# Antibody Fv design against the NrdR ATP-cone domain

The binder covers a helical surface and an adjoining charged loop on the ATP-cone domain of the transcriptional repressor NrdR from Brucella abortus. All effects on binding described here, like the structures themselves, are predicted by a model rather than measured.

Target sequence: LMVVKKSGRRVPFDRDKLTRSIEVALRKRDVDSERVERAISGIVRQLESAGEAEVTSDEIGRLAMDALKGIDDIAYIRFASVYRNFSKAVD

Starting Fv: VH: QVQLVQSGAEVKKPGSSVKVSCKASGGTFSLFYLNWVRQAPGQGLEWMGGIFALVDFINYAQKFQGRVTITADKSTSTAYMELSSLRSEDTAVYYCARMPIHSDYDDIVMDVWGQGTTVTVSS VL: QSVLTQPPSASGTPGQRVTISCSGSSSNSGYRYVNWYQQLPGTAPKLLIYDNNKRPSGVPDRFSGSKSGTSASLAISGLQSEDEADYYCAASEGYKLYMVFGGGIKLTVL

Co-folded model of the target and the binder:
């Protein structure tokens, strides 16, 4: 699975990078780690079941925001602020 | 330094609506969670709702659901609160207050407040 | 369903230490952090204590906060006449962006 970045560049999907981004948004939020892992696995399953060879970084961000909105509102808006501003999402 | 400046005092009749504005200067408005809090004369603080305008995330207190509408205009860094079907018990000072999303705060903290807008509902 | 309960008033004399309480009535998971706001007569509220026990810049160190379980306290040492104000505890409800205020406590400095 390849990720198409905002610049048009293609990179392999990196589950560990997604995991770290979600964990930063959930810092100090006291959410069970098994719940977080299930959410990440759910995102990966959604990407794999779509059957596409490529996905945009915006679509991955949307899936992550949807998952966080079901977990913790503060984490959701913190994550959204990074992805919607886009200038900070790739770092 | 972030400042919130609210619109001026209003006198309204029962059954009408009021729309209060809150203009932010300084900081990055799209990164604020903007809250509305009211205080009736001699009473405590009462949270009404909040907005994170970047993704149109809006929460309303259950008491005000159906009567309050919170909006924002990112291009002018201004939030609005409109309260409809006014009654005399809506006479209060209405405050806006912000939480910065990227901060050392671990939860909702309103660290900057507007000066308040007095709304008087009388016949 | 969250409720924060404060006594309606407290008093002290200059130089005394006063403790103001705040208790939650919701399930224990609802209140990780309590904030305190000071409201001087005729003014907007001002953040006094955040994240249970931290002071923003400009708040004197004679103000301190603590939390144990669902109960929180604001202590004011070396009480001064300008401390006469209303004090509100506040918290979010669970994992939601939904603020709850206590009823407020009027502190009188005699």

Numbering is sequential along each chain. Binder residues are marked VH or VL, and unmarked residues belong to the target. Initially, CDR-H2 lies along the helix from Asp73 to Arg84, CDR-H3 reaches from Ser81 to Lys28 in the loop, and CDR-L3 sits around Asp73. Each round mutates the working design, the best so far, and is compared with it. Mutations carry forward only where stated.

## Round 1

VH Asp107, which grazes Arg29 and Ile74, changes to Glu. The ranking holds about level. The longer acid remains just as peripheral to both residues.

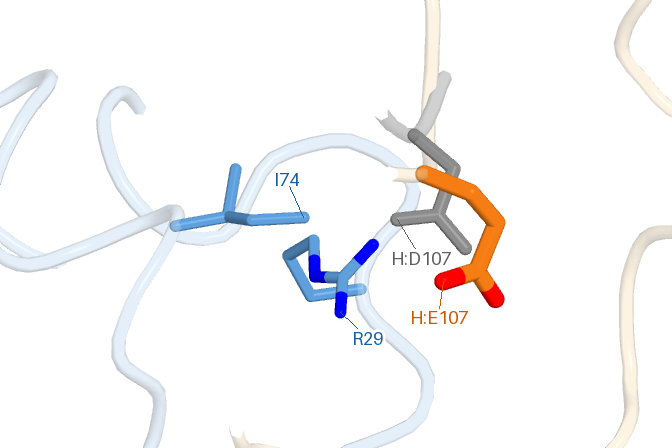
VH Asp107 to Glu beside Arg29 and Ile74, with the old side chain gray, the new one orange and target residues blue. Each close-up shows one of several predicted models, with close polar atoms joined by dashes; the text follows the consensus of the predictions, so the two can differ.

## Round 2

VH Ile101 to Val comes with VH Tyr105 to Pro and VL Met99 to Leu. The isoleucine rests against Ile77 and Arg78, both VH backbones hydrogen-bond to Arg78, and the methionine has no lasting contact. Predicted binding is essentially unchanged. Valine keeps the packing but loses its bond, proline retains its own, and leucine stays unengaged.

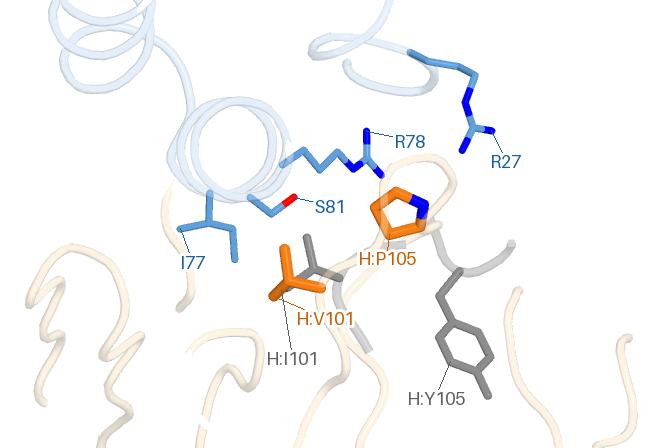
VH Ile101 to Val and VH Tyr105 to Pro, near Ile77 and Arg78.

## Round 3

VH Ile101 to Val, against Ile77 and Arg78, is now tested alone. It ranks higher and enters the working design. Valine preserves both the packing and the backbone bond, so the contacts do not explain the gain. Its companions in round 2 apparently cancel the benefit.

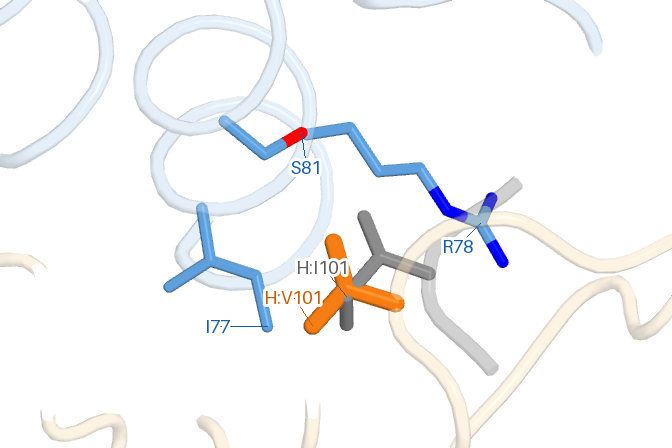
VH Ile101 to Val, with Ile77, Arg78 and Ser81.

## Round 4

The mutations are VH Phe52 to Pro, VH Val101 to Ile, VH Asp107 to Tyr and VL Leu97 to His. All but the peripheral aspartate touch Ile77, and the leucine also meets Asp73 and Ile74. Predicted binding is much weaker. Histidine retains only Ile74, and isoleucine loses Arg78. Poorer packing along the helix is a plausible cause, though no single mutation can be blamed.

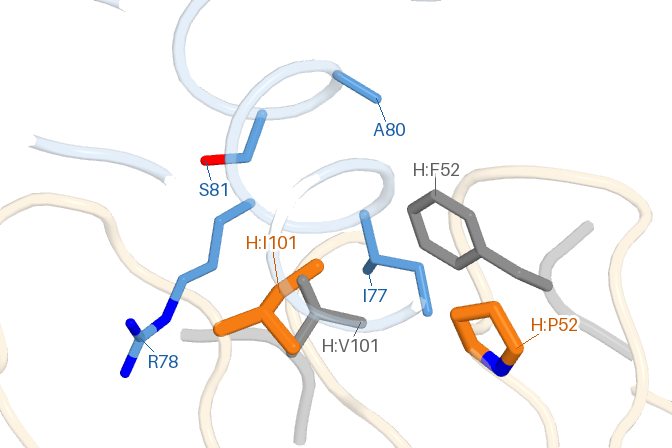
VH Val101 to Ile and VH Phe52 to Pro, near Ile77, Arg78 and Ser81.

## Round 5

VH Phe57 to Glu replaces a ring lying across Lys69, Asp73, Tyr76 and Ile77. The calculation disfavors it. Glutamate keeps Tyr76 and forms a salt bridge with Lys69, but loses Ile77 and sits near the like-charged Asp73. Repulsion and lost packing probably outweigh the bridge.

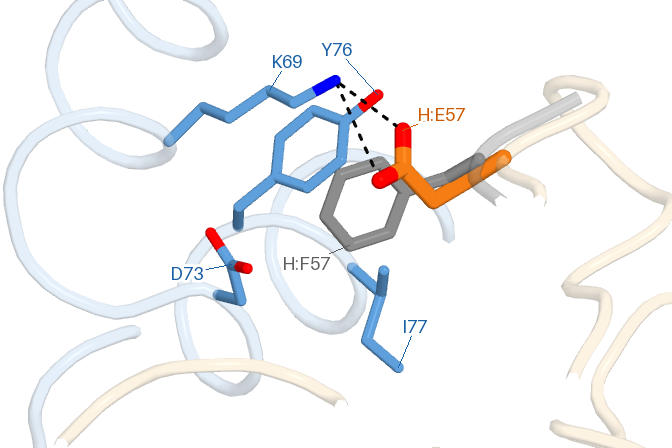
VH Phe57 to Glu, among Lys69, Asp73, Tyr76 and Ile77.

## Round 6

This round combines VH Phe52 to Trp at Ile77, VH Ser103 to Asp near Arg78, VL Arg32 to Lys at a salt bridge with Asp30, and VL Leu97 to Asp at Asp73, Ile74 and Ile77. The variant scores far below the working design. The model cannot place it reliably, so its contacts are unknown. An acid facing Asp73 and two isoleucines is one possible liability.

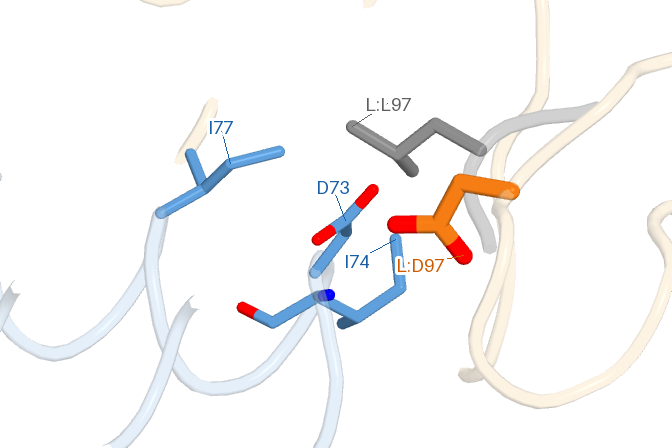
VL Leu97 to Asp, with Asp73, Ile74 and Ile77.

## Round 7

VL Arg32 to Lys alone alters the salt-bridge partner of Asp30. The rank hardly moves. Lysine touches Asp30 without forming the bridge, suggesting that this ion pair is dispensable.

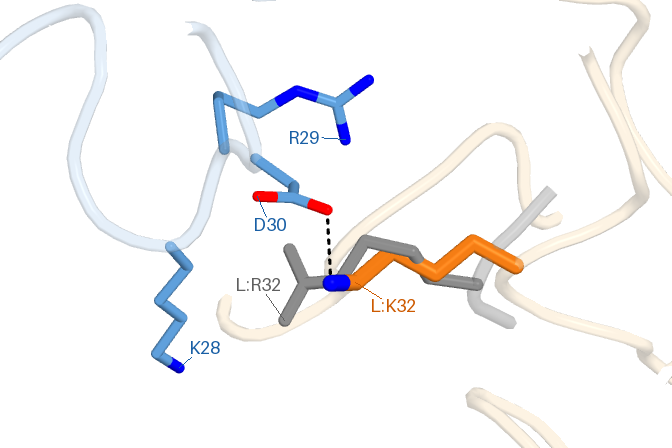
VL Arg32 to Lys, beside Lys28, Arg29 and Asp30.

## Round 8

VH Phe52 to Tyr adds a hydroxyl to a ring resting on Ile77. Predicted binding is weaker. That contact survives and VH Leu54 gains Asn85, leaving the decline unexplained by contacts. Partly burying the hydroxyl may carry a cost.

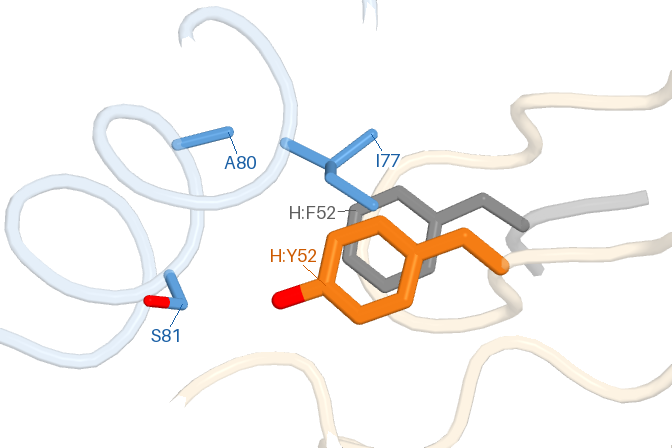
VH Phe52 to Tyr, near Ile77, Ala80 and Ser81.

## Round 9

VH Val101 to Asp, VH His102 to Ser and VL Leu97 to Phe alter, respectively, packing against Ile77 and Arg78, a hydrogen bond to Ser81, and contacts with Asp73, Ile74 and Ile77. The result ranks far lower. Phenylalanine preserves the leucine's contacts, whereas both new VH residues only skim the target, making CDR-H3 the likelier source of the loss.

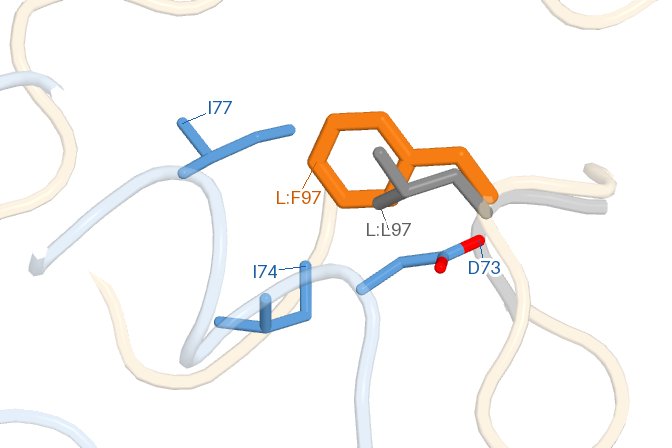
VL Leu97 to Phe, with Asp73, Ile74 and Ile77.

## Round 10

VH Leu31 to Lys and VH His102 to Asn change two residues touching Ser81, while VL Tyr31 to Val changes one with no stable contact. Predicted binding is stronger, and all three carry forward. Asparagine keeps the histidine's hydrogen bond to Ser81, leans against Arg78 and bonds to its backbone. Lysine only brushes Ser81, and valine remains unengaged. The amide, both donor and acceptor, may be responsible, but is not tested alone.

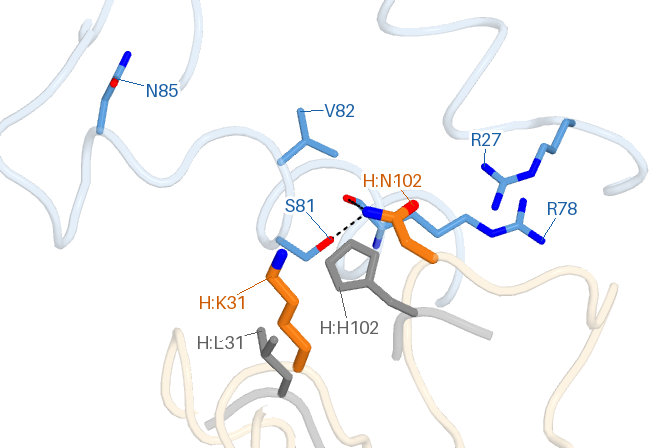
VH His102 to Asn and VH Leu31 to Lys, near Arg78, Ser81 and Asn85.

## Round 11

The mutations are VH Asp104 to Glu, out of steady contact; VL Lys54 to Gln, near the like-charged Lys28; and VL Tyr95 to Lys, touching Asp30, Val31, Asp72 and Asp73. The calculation shows no clear preference. Glutamate and glutamine make no lasting contact, while lysine reproduces the tyrosine's interactions, so the ring seems unnecessary.

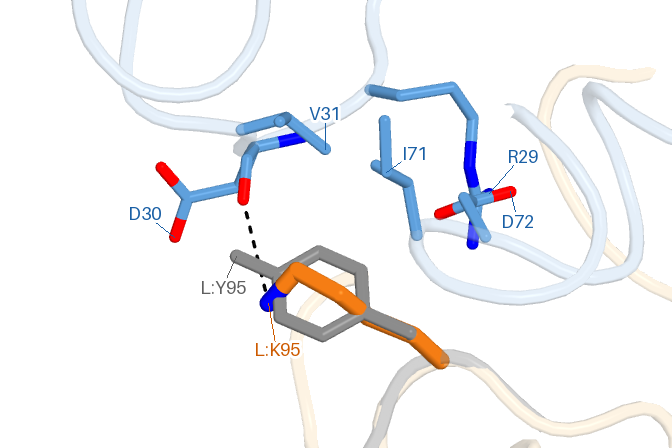
VL Tyr95 to Lys, beside Asp30, Val31 and Asp72.

## Round 12

VH Phe52 to Tyr at Ile77 and Ser81 joins VH Asn102 to Asp at Arg78 and Ser81, VL Tyr33 to Asp at the Lys28 backbone, and VL Leu97 to Thr at Asp73, Ile74 and Ile77. Together they score below the working design. Tyrosine adds a hydrogen bond to Ser81, but both aspartates disengage and threonine loses the isoleucines. These losses may compound the tyrosine penalty seen in round 8.

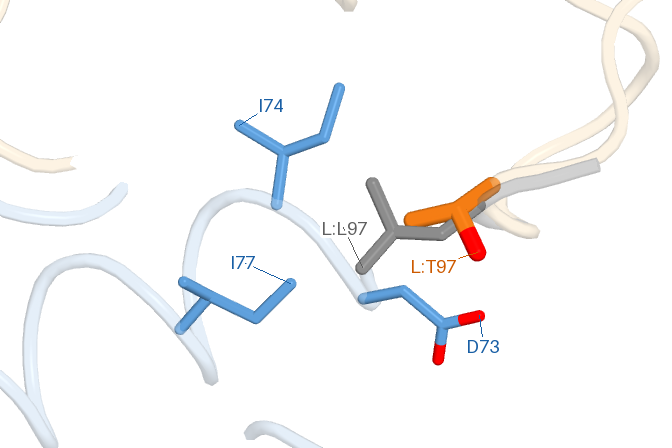
VL Leu97 to Thr, with Asp73, Ile74 and Ile77.

## Round 13

VH Asp104 to Pro changes a CDR-H3 residue with no steady partner. Predicted binding stays about the same. Proline nestles among Val24, Ala25, Arg78 and Val82, and its backbone bonds to Arg27 and Arg78. However, VH Asn102 loses Arg78 and VH Phe57 loses Lys69, so gains and losses may cancel.

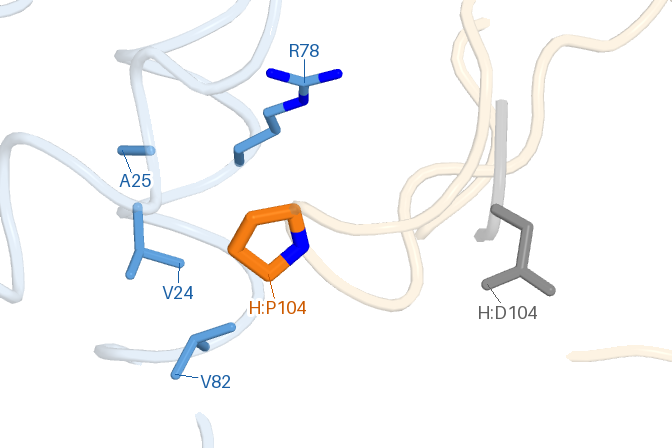
VH Asp104 to Pro near Val24, Ala25, Arg78 and Val82, with the old binder overlaid on the new pose.

## Round 14

VH Lys31 to Phe and VH Met99 to Trp replace glancing contacts with Ser81 and Ile77, respectively. With them come VH Phe52 to Gln, at both those residues, and VL Tyr33 to Gln, at the Lys28 backbone. The calculation disfavors the set. Phenylalanine meets Ser81 and Asn85, and tryptophan meets Ile74. VH Gln52 bonds to Ser81 but leaves Ile77, and VL Gln33 loses the hydrogen bond. The added packing apparently cannot compensate.

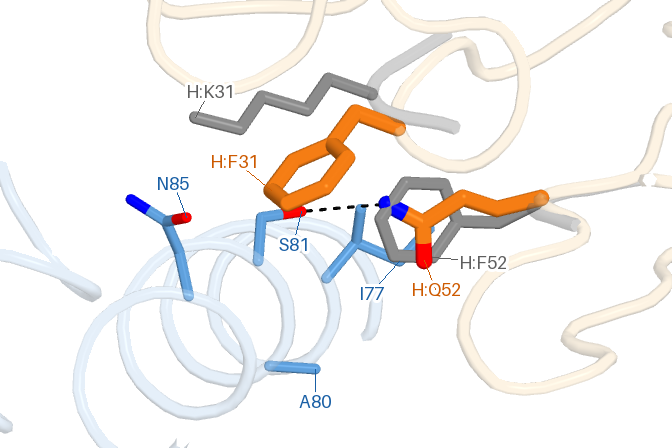
VH Phe52 to Gln and VH Lys31 to Phe, near Ile77, Ser81 and Asn85.

## Round 15

VL Arg32 to Lys, near the like-charged Arg29, accompanies VL Ser92 to Leu, VL Tyr95 to Ser and VL Leu97 to Ile. The old serine has no stable contact, the tyrosine spans Asp30, Val31, Asp72 and Asp73, and the leucine covers Asp73, Ile74 and Ile77. The variant ranks higher and becomes the working design.

VL Leu92 now reaches Ile74, VL Ser95 keeps only its backbone bond to Asp73, VL Ile97 gives up Ile77, and VL Lys32 grazes Asp30. Extra nonpolar cover for Ile74 and less repulsion at Arg29 could both help, but cannot be separated.

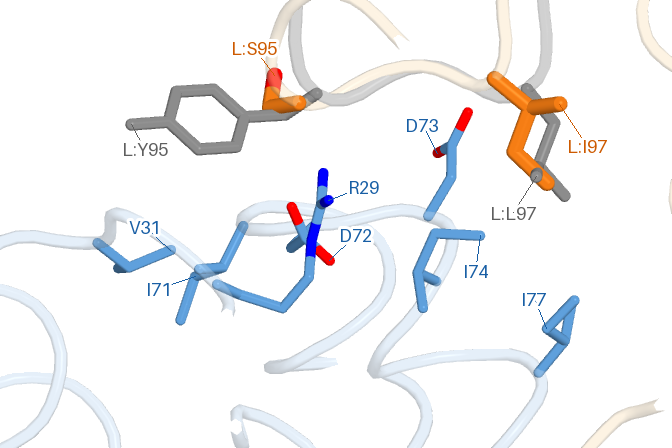
VL Tyr95 to Ser and VL Leu97 to Ile, near Asp72, Asp73, Ile74 and Ile77.

## Round 16

VH Thr28 to Asn, outside the steady contacts, joins VH Phe57 to Leu at Lys69, Asp73, Tyr76 and Ile77, and VH Asp107 to Glu, where the aspartate now pairs with Lys28. The ranking is similar. Asparagine stays unengaged, leucine keeps Asp73 and Tyr76, and the salt bridge disappears. New contacts from VH Lys31 to Ser81 and VH Leu54 to Ala80 may compensate.

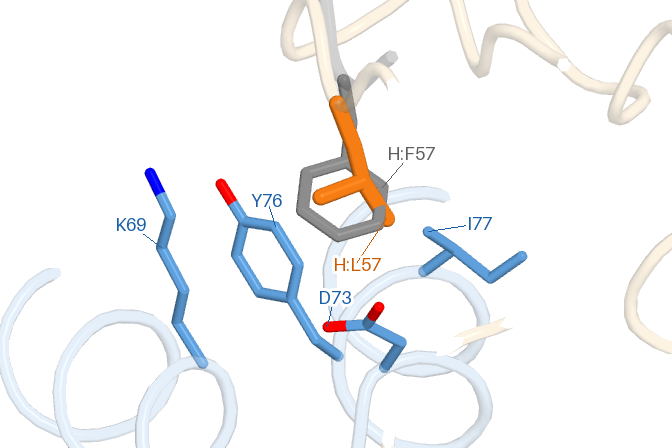
VH Phe57 to Leu, among Lys69, Asp73, Tyr76 and Ile77.

## Round 17

VH Phe57 to Leu and VH Asp107 to Glu recur at the same contacts, alongside VL Tyr98 to Asn at an unengaged position. Predicted binding changes little. Leucine touches Asp73, Tyr76 and Ile77, while the other two have no steady partner. A smaller hydrophobic side chain seems adequate here.

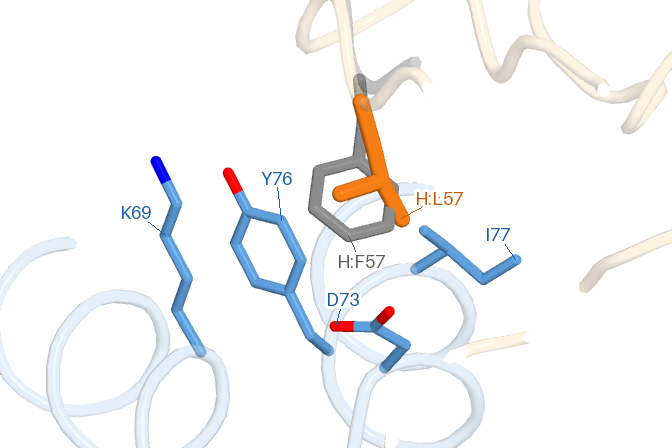
VH Phe57 to Leu, beside Lys69, Asp73, Tyr76 and Ile77.

## The resulting design

The round 15 design is the best overall and ranks far above the start, with a confidently predicted interface. It carries the mutations from rounds 3, 10 and 15.

Final Fv: VH: QVQLVQSGAEVKKPGSSVKVSCKASGGTFSKFYLNWVRQAPGQGLEWMGGIFALVDFINYAQKFQGRVTITADKSTSTAYMELSSLRSEDTAVYYCARMPVNSDYDDIVMDVWGQGTTVTVSS VL: QSVLTQPPSASGTPGQRVTISCSGSSSNSGVKYVNWYQQLPGTAPKLLIYDNNKRPSGVPDRFSGSKSGTSASLAISGLQSEDEADYYCAALEGSKIYMVFGGGIKLTVL

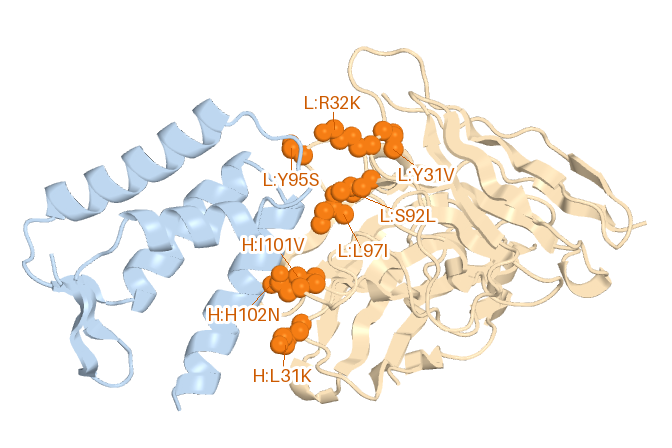
The final complex, with the target pale blue, the binder pale orange and side chains differing from the start as orange spheres.

## What the predictions favor

The predictions favor nonpolar cover along the helix. VH Phe52 on Ile77 outranks every variant that replaces it, even with tyrosine alone. VH position 57 suits Phe and appears to tolerate Leu, while VH position 101 prefers Val to Ile. VL Leu92 and VL Ile97 cover Ile74, although their support comes from combined mutations.

Around this core, the best design places a neutral amide, VH Asn102, against the Arg78 backbone. VH Asp106 pairs with Arg27 and Arg78, and VL Asp51 with Lys28, though neither acid is tested by mutation. CDR-L3 holds Asp73 through backbone bonds, which may explain why VL position 95 accepts varied side chains.

The calculation disfavors variants with acids at VH positions 57, 101 or 102 or VL position 97, although only the first is tested alone. Avoid trading nonpolar contact with Ile77 for a new salt bridge or hydrogen bond from VH positions 52 or 57.